Side-chain replacements in a minibinder against an ArsR-type protein

This site asks a binder to cover exposed aromatic and aliphatic side chains while also satisfying the charges and backbone groups beside them. It belongs to a bacterial HTH arsR-type domain-containing protein, and the sequence used may be just one domain. The structures and all effects on binding come from computation, not experiment.

Target: MSIADALFSPAQAKVLTWVFGQPERWFHVNELIRLTGLGSASVQRELKRLEQSGLAQAERVGNLRRYRANAASPVFAEIASLTKKTLAVVPVIQAALEPLRDRIVLALVFGSVAKGTEHAASDIDLLVVSDTVSWSDLLACLAGTESTLGRPVNPSCYTVAEFQERVADPNSFVSRVLAQPLLLLWGSPHGLGAAG

Starting binder: MPSFLSAYGSPEFRAIYRLFVSNLERNRRFLPEFSDKDLEDKRRDTRELIREFAPVAGKSPELARALELLREMLREIERVLERRRRAR

In silico complex, binder last:
């Protein structure tokens, strides 16, 4: 049983993952439905609970409501830190890699974190596909994430051509990675030639 | 965002260095799982990193250690490839 499972319901955990994993970001309700995979009623119920408790703030923009973690909450820092260390691997890595976003074709997490078998000290395995982003660029963006996540991120980087060549080889490291559970950050391996 | 070597001397360098070391140690654990082609690509990439680090390794104990770790990684890759050649 993970720390998060002991503290939160699955629905709460999924909403907290995004709201407190990227606490500076405003989220529309439809966006959170897509990001969490939850139904509309479930997302709205969890967001209402966060708003009523003062953990999230809500704002009307045109016809739509948007939500963000409430930095004025007396426990904001504690909830954000707990969330980032236990739930929010994907949102934290996305935020760290945001300066490179337009240059990244595919980003995904694999290994024990994606399989749900990780320990608190387990490394986070990241695979990135880009024609212009180097391994050094990734390390520079990711260097601050260890203190945030409580564990290091281990990136692998491939060009599009390299990735496609490896996908065609069933014995490659990439093919073995793609055969296991994955957490997608951006893009899809199927769009780059991976078999479904 | 500064590249790894360009971050030398900055407050961020120590964090980048720790991640670099962690990544090298983790990559060594994966070596037996790579195909020959994966290993050949990793050998090429490791040689390139060695070429980048060699001129600056004298600037700090961290950069010297990074170069040492890269050379150890290269030796391990070559050892695995040689073992596979003999087993054929």
């Amino acid at each position: 049983m993970s720390i998060a499972d002991a503290l939160f319901s699955p629905a709460q955990a999924k909403v907290l993952t995004w709201v407190f994993g990227q606490p500076e970001r405003w989220f529309h309700v439809n966006e959170l439905i897509r990001l969490t995979g939850l139904g509309s009623a479930s997302v709205q119920r969890e967001l209402k609970r966060l708003e009523q408790s003062g953990l999230a703030q809500a704002e009307r923009v045109g016809n739509l409501r948007r939500y963000r973690a409430n930095a004025a909450s007396p426990v904001f820092a504690e909830i954000a830190s707990l969330t980032k260390k236990t739930l929010a691997v994907v949102p934290v890595i996305q935020a760290a890699l945001e300066p490179l976003r337009d240059r990244i074709v595919l980003a995904l997490v694999f290994g024990s974190v994606a399989k749900g078998t990780e320990h608190a000290a387990s490394d986070i395995d990241l695979l990135v596909v880009s024609d212009t982003v180097s391994w050094s660029d990734l390390l520079a963006c990711l260097a601050g994430t260890e203190s945030t996540l409580g564990r290091p991120v281990n990136p692998s980087c491939y060009t599009v051509a390299e990735f496609q060549e490896r996908v065609a080889d069933p014995n490659s490291f990439v093919s073995r990675v793609l055969a296991q559970p994955l957490l997608l950050l951006w893009g899809s391996p199927h769009g780059l030639g991976a078999a479904g | 965002m500064p590249s790894f070597l360009s971050a030398y001397g900055s407050p961020e360098f120590r964090a980048i260095y720790r991640l670099f070391v962690s990544n090298l140690e983790r990559n060594r654990r994966f070596l037996p799982e790579f195909s020959d082609k994966d290993l050949e690509d990793k050998r090429r990439d490791t040689r390139e990193l060695i070429r980048e680090f060699a001129p600056v390794a004298g600037k700090s104990p961290e950069l010297a250690r990074a170069l040492e770790l890269l050379r150890e990684m290269l030796r391990e890759i070559e050892r695995v490839l040689e073992r596979r050649r003999r087993a054929r």

The binder has 88 residues, so every higher residue number belongs to the target. The starting binder is the initial running best.

The first mutant is I16L, in helix 1, where isoleucine rests on target A140 and A143. Predicted affinity decreases. No reliable pose emerges, so contacts cannot explain the cost of moving one methyl branch.

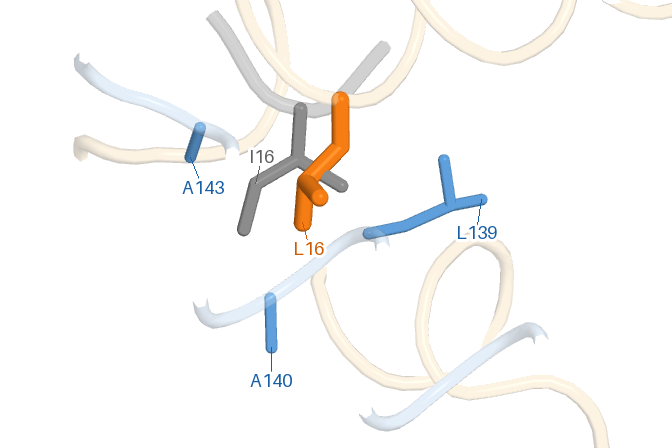
I16L beside target L139, A140 and A143, with the old side chain gray, the new one orange and target residues blue. Throughout, dashed lines are the polar contacts of just the one model drawn; the description keeps to bonds found in a majority of the models.

Next come F20S and E33L, both in helix 1. F20 covers target W135 and L139, while the backbone of E33 hydrogen-bonds to R176. The pair lowers predicted affinity and leaves the binder's placement uncertain. Serine plausibly offers too little hydrophobic surface, though neither replacement is isolated.

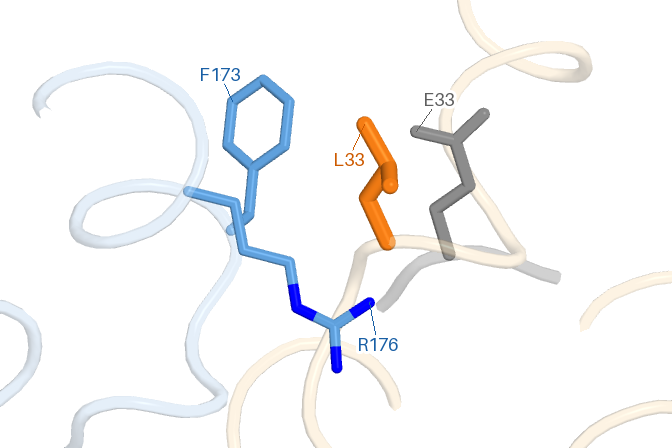
E33L with target F173 and R176.

D38E lengthens a helix 2 aspartate that forms a salt bridge with target R166, touches F173 and hydrogen-bonds to its backbone. Predicted affinity increases, making this the running best. Glutamate lies against R166, S172 and F173 and bonds to the backbone of both F173 and V174. The extra methylene probably brings the carboxylate within better reach of those backbone groups.

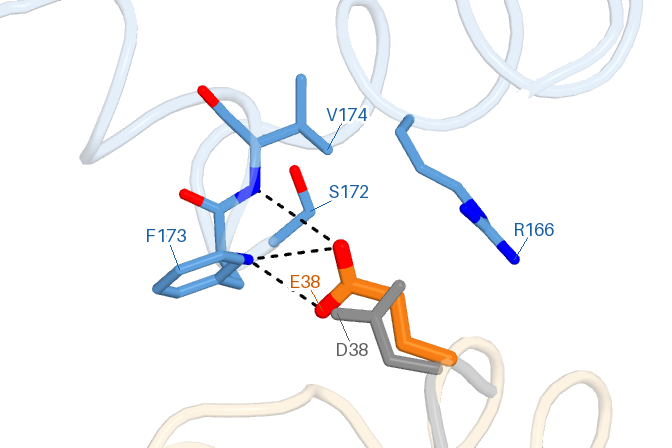
D38E among target R166, S172, F173 and V174.

N23S and E33F are tried together in helix 1. N23 touches target W135 and N154, hydrogen-bonding to both and to the P155 backbone; E33 now touches F173 as well as bonding to R176. The result is a large increase in predicted affinity, and both replacements are kept. S23 retains only the W135 contact, while F33 keeps the same partners as glutamate. A phenyl ring probably suits F173 better than a carboxylate does, but the smaller serine could also contribute.

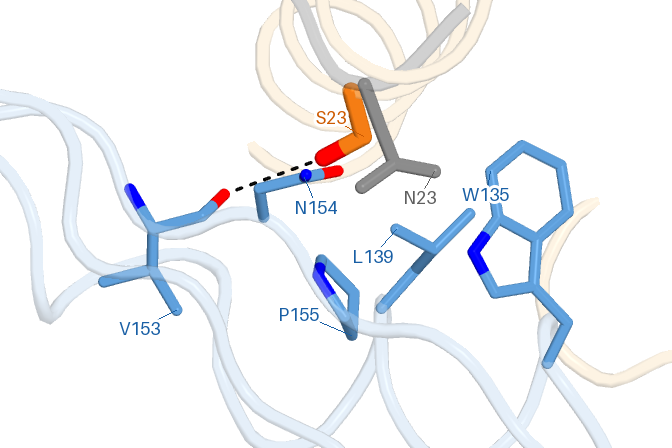
N23S near target W135, N154 and P155.

Another mutant combines F4Y with I16L. F4, in the N-terminal loop, only grazes target S136, and I16 sits on A140 and A143. Predicted affinity falls sharply. Y4 settles against S136 and L16 adds L139, but binder F20 loses L139. Leucine may be crowding its neighbor, although tyrosine could equally be responsible.

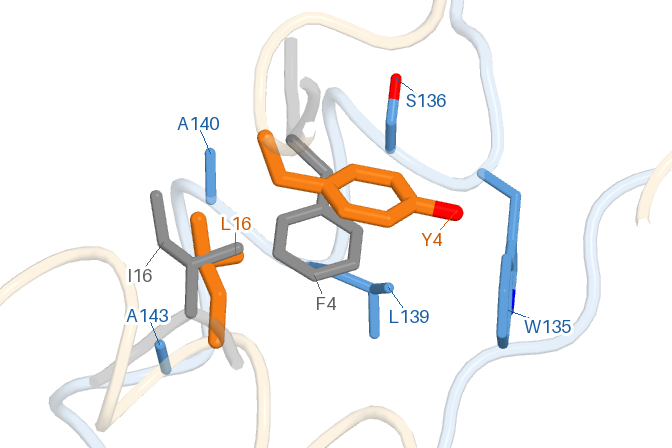
I16L and F4Y with target S136, L139, A140 and A143.

F4Q, S23G and R26N alter the light touch on target S136, the serine against W135, and a helix 1 arginine that lies along D123 and N154 and pairs with D125. There is a large decrease in predicted affinity, with no dependable model of the complex. Losing a positive charge beside the aspartates may hurt, as may putting flexible glycine in a helix.

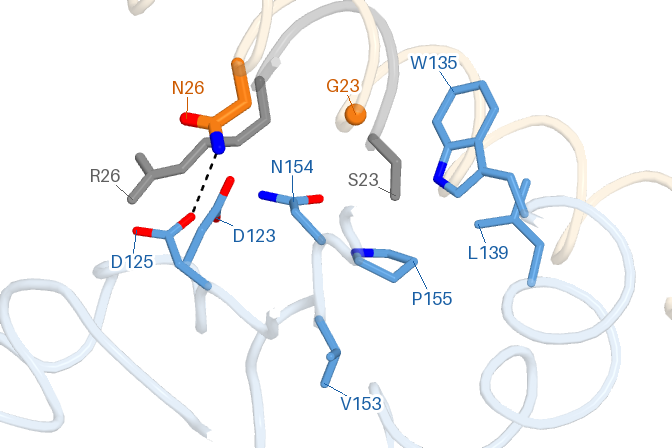
R26N and S23G near target D123, D125, W135 and N154.

I16L now comes with N27Q and L49V. I16 contacts target A140 and A143, N27 in helix 1 skims W135, P155 and S156, and L49 in helix 2 touches W135. Predicted affinity is essentially unchanged, so the running best stands. L16 trades A140 for L139, Q27 hydrogen-bonds to the P155 backbone, and V49 loses touch with the target. Gains and losses may cancel.

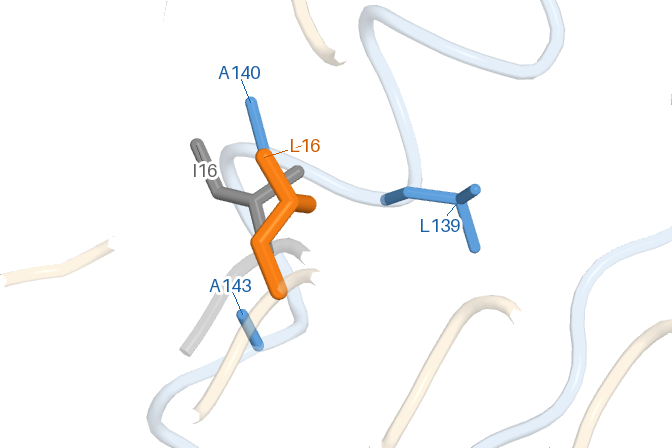
I16L alongside target L139, A140 and A143.

A15L and S23Q enlarge two small helix 1 residues, which touch target A143 and W135 respectively. Predicted affinity goes down. Q23 keeps W135 and bonds to the P155 backbone, but L15 finds no stable partner and the binder shifts. Despite new contacts elsewhere, I16 loses A140, L19 loses L142 and F20 loses W135. The added bulk probably disturbs how the helix sits.

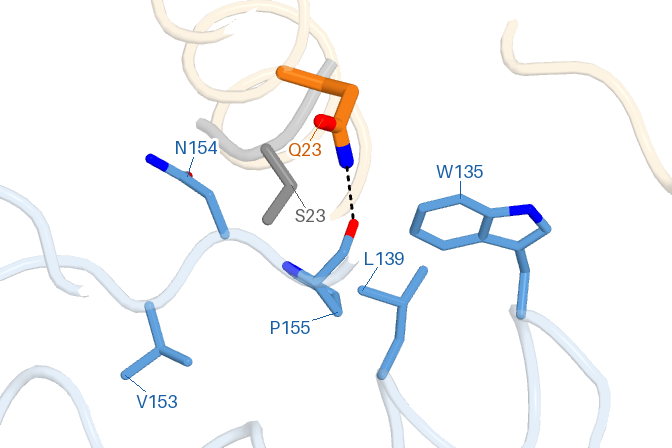
S23Q with target W135, N154 and P155.

S3A, F20L and V80E are spread along the binder. Loop residue S3 touches target S136 and hydrogen-bonds to D137, F20 covers W135 and L139, and V80 in helix 3 makes no lasting target contact. Predicted affinity hardly moves, and none is kept. A3 loses its partners, L20 holds only L139, and E80 stays off the target. Binder P2 and F4 now meet S136, perhaps compensating.

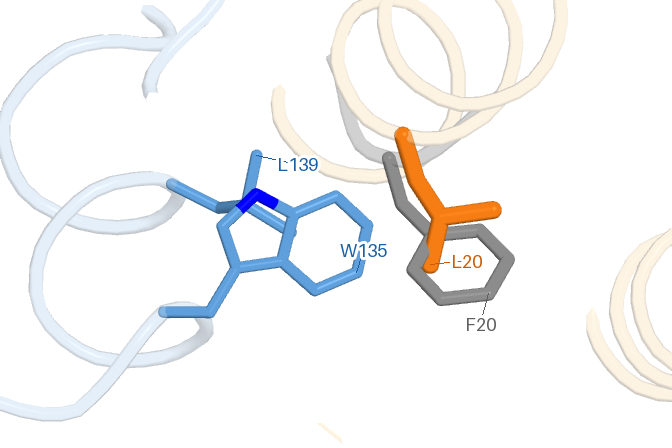
F20L beside target W135 and L139.

S3D alone puts an acid in place of the serine that contacts target S136 and D137. Predicted affinity stays about level, and serine remains. D3 bonds to S136 through its own backbone, with its charge close to that of D137. A flexible, solvated loop may soften the repulsion.

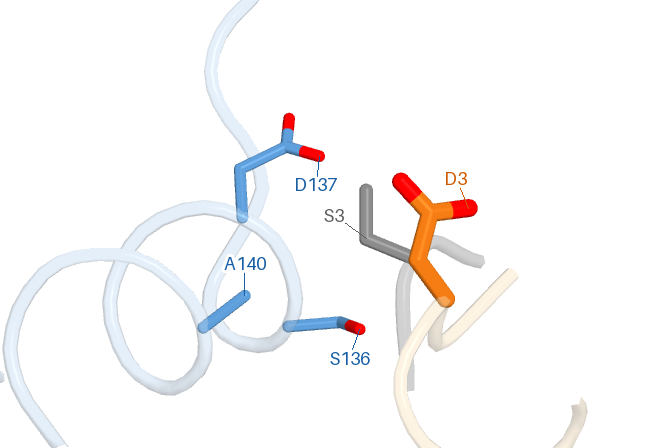
S3D near target S136, D137 and A140.

F30N, F33Y and E38K all change residues touching target F173. F30 in helix 1 also meets F110, F33 bonds to R176, and E38 lies against R166 and S172 while bonding to the F173 and V174 backbone. Predicted affinity drops steeply, and the binder cannot be placed with confidence. Lysine cannot accept hydrogen bonds as glutamate does and would probably repel R166, while asparagine removes an aromatic ring. The individual costs cannot be separated.

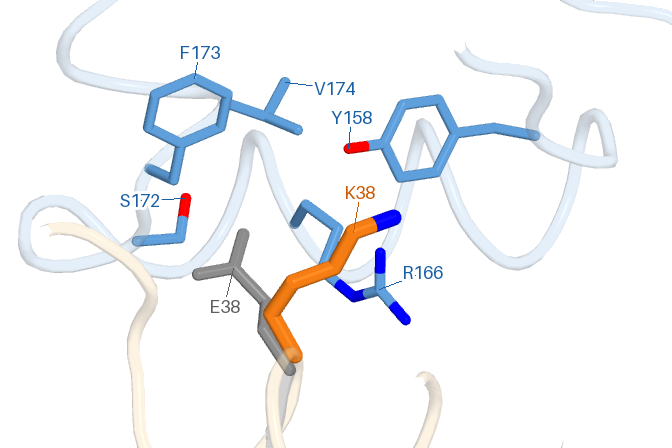
E38K laid onto the earlier design's pose, with target R166, S172, F173 and V174.

Y8D, Y17R and F20L replace three aromatic residues. Neither Y8 in the loop nor Y17 in helix 1 consistently touches the target, whereas F20 covers W135 and L139. Predicted affinity rises, and all three enter the running best. L20 keeps both partners, D8 and R17 make no stable contact, and binder F4 now nestles against W135, S136 and L139. Leucine may leave room for F4, but the earlier mutant containing F20L was neutral, so the tyrosine replacements may matter indirectly.

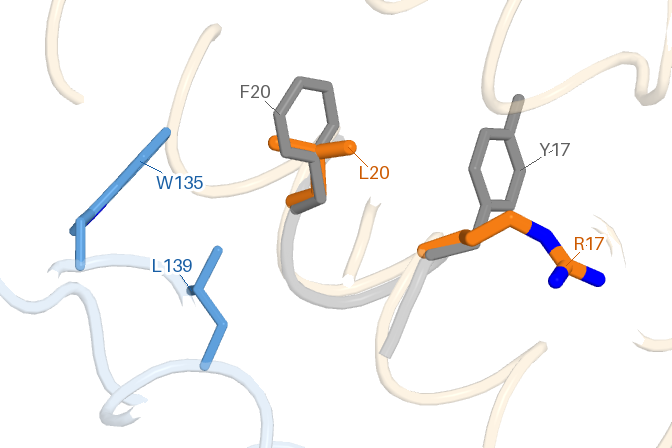
F20L and Y17R with target W135 and L139.

L19M is paired with E38Q. L19 in helix 1 lies on target L139, L142 and A143, and E38 now has a salt bridge to R166 alongside its backbone bonds. A large decrease in predicted affinity follows, without a trustworthy pose. Glutamine keeps the length but loses the charge, suggesting that the carboxylate matters, though methionine may also fit less well.

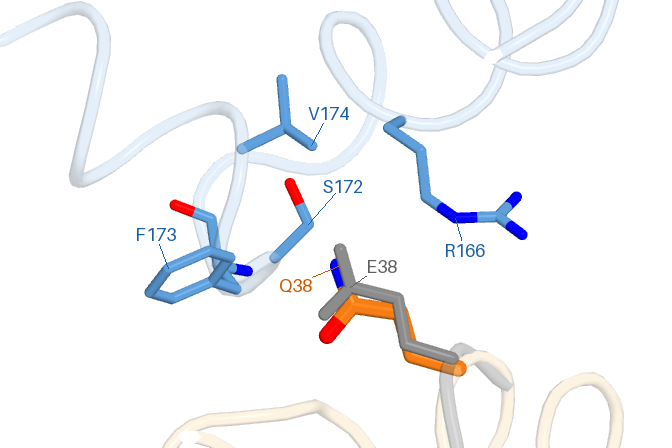
E38Q laid onto the earlier design's pose, near target R166, F173 and V174.

F30L, E38N and D41E change the ring against target F110 and F173, the glutamate bridging R166 and the nearby backbone, and a helix 2 aspartate also paired with R166. Predicted affinity decreases greatly, and no convincing complex is modelled. Short, neutral asparagine is a likely contributor, with the lost ring another candidate.

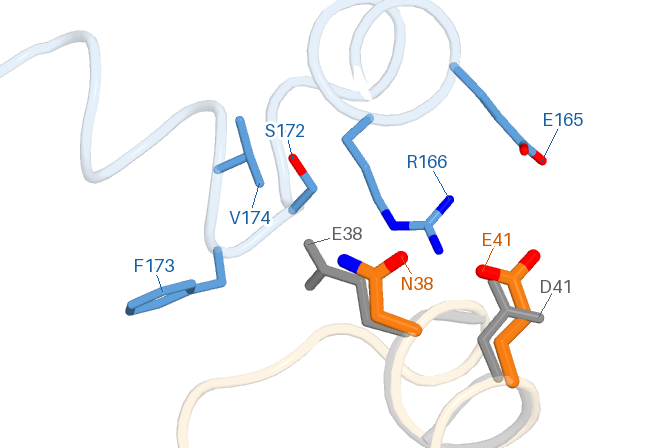
E38N and D41E laid onto the earlier design's pose, with target E165, R166 and F173.

L19P and D41E replace the leucine on target L139, L142 and A143 and the aspartate paired with R166. Predicted affinity is much lower. P19 reaches only A143, and E41 keeps the salt bridge but approaches the negative E165. Binder I16 also loses A143, and E38 its bond to V174. Proline probably both strips away packing and distorts the helix, and repulsion may add to the cost.

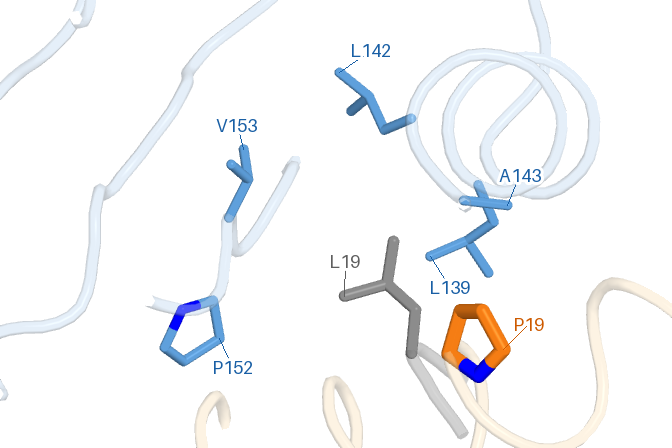
L19P among target L139, L142 and A143.

The best design overall carries Y8D, Y17R, F20L, N23S, E33F and D38E. Its predicted affinity is far above that of the start, and its interface is modelled with confidence.

Final binder: MPSFLSADGSPEFRAIRRLLVSSLERNRRFLPFFSDKELEDKRRDTRELIREFAPVAGKSPELARALELLREMLREIERVLERRRRAR

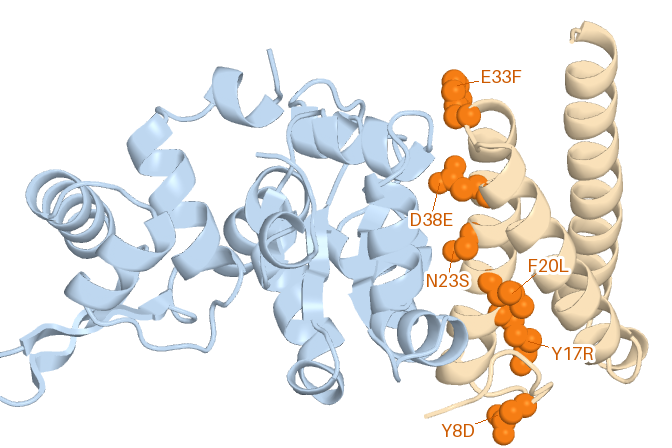
The final complex, with the target pale blue, the binder pale orange and side chains that differ from the start as orange spheres.

The predictions favor a compact hydrophobic face of A15, I16, L19 and L20 along the target helix from W135 to A143, with F4 and L24 also covering W135. They favor a small residue at binder position 23, arginine at 26 near target D123, and phenylalanines at 30, 33 and 34 around target F173. The clearest preference is glutamate at 38, which reaches the F173 and V174 backbone and joins binder D41 in pairing with R166. Most other preferences rest on combined replacements or contacts alone, and position 3 appears tolerant. With that caution, the predictions argue against a neutral or positive residue at 38, proline at 19, serine at 20, leucine at 16, added bulk at 15 and 23, and loss of the ring at 30.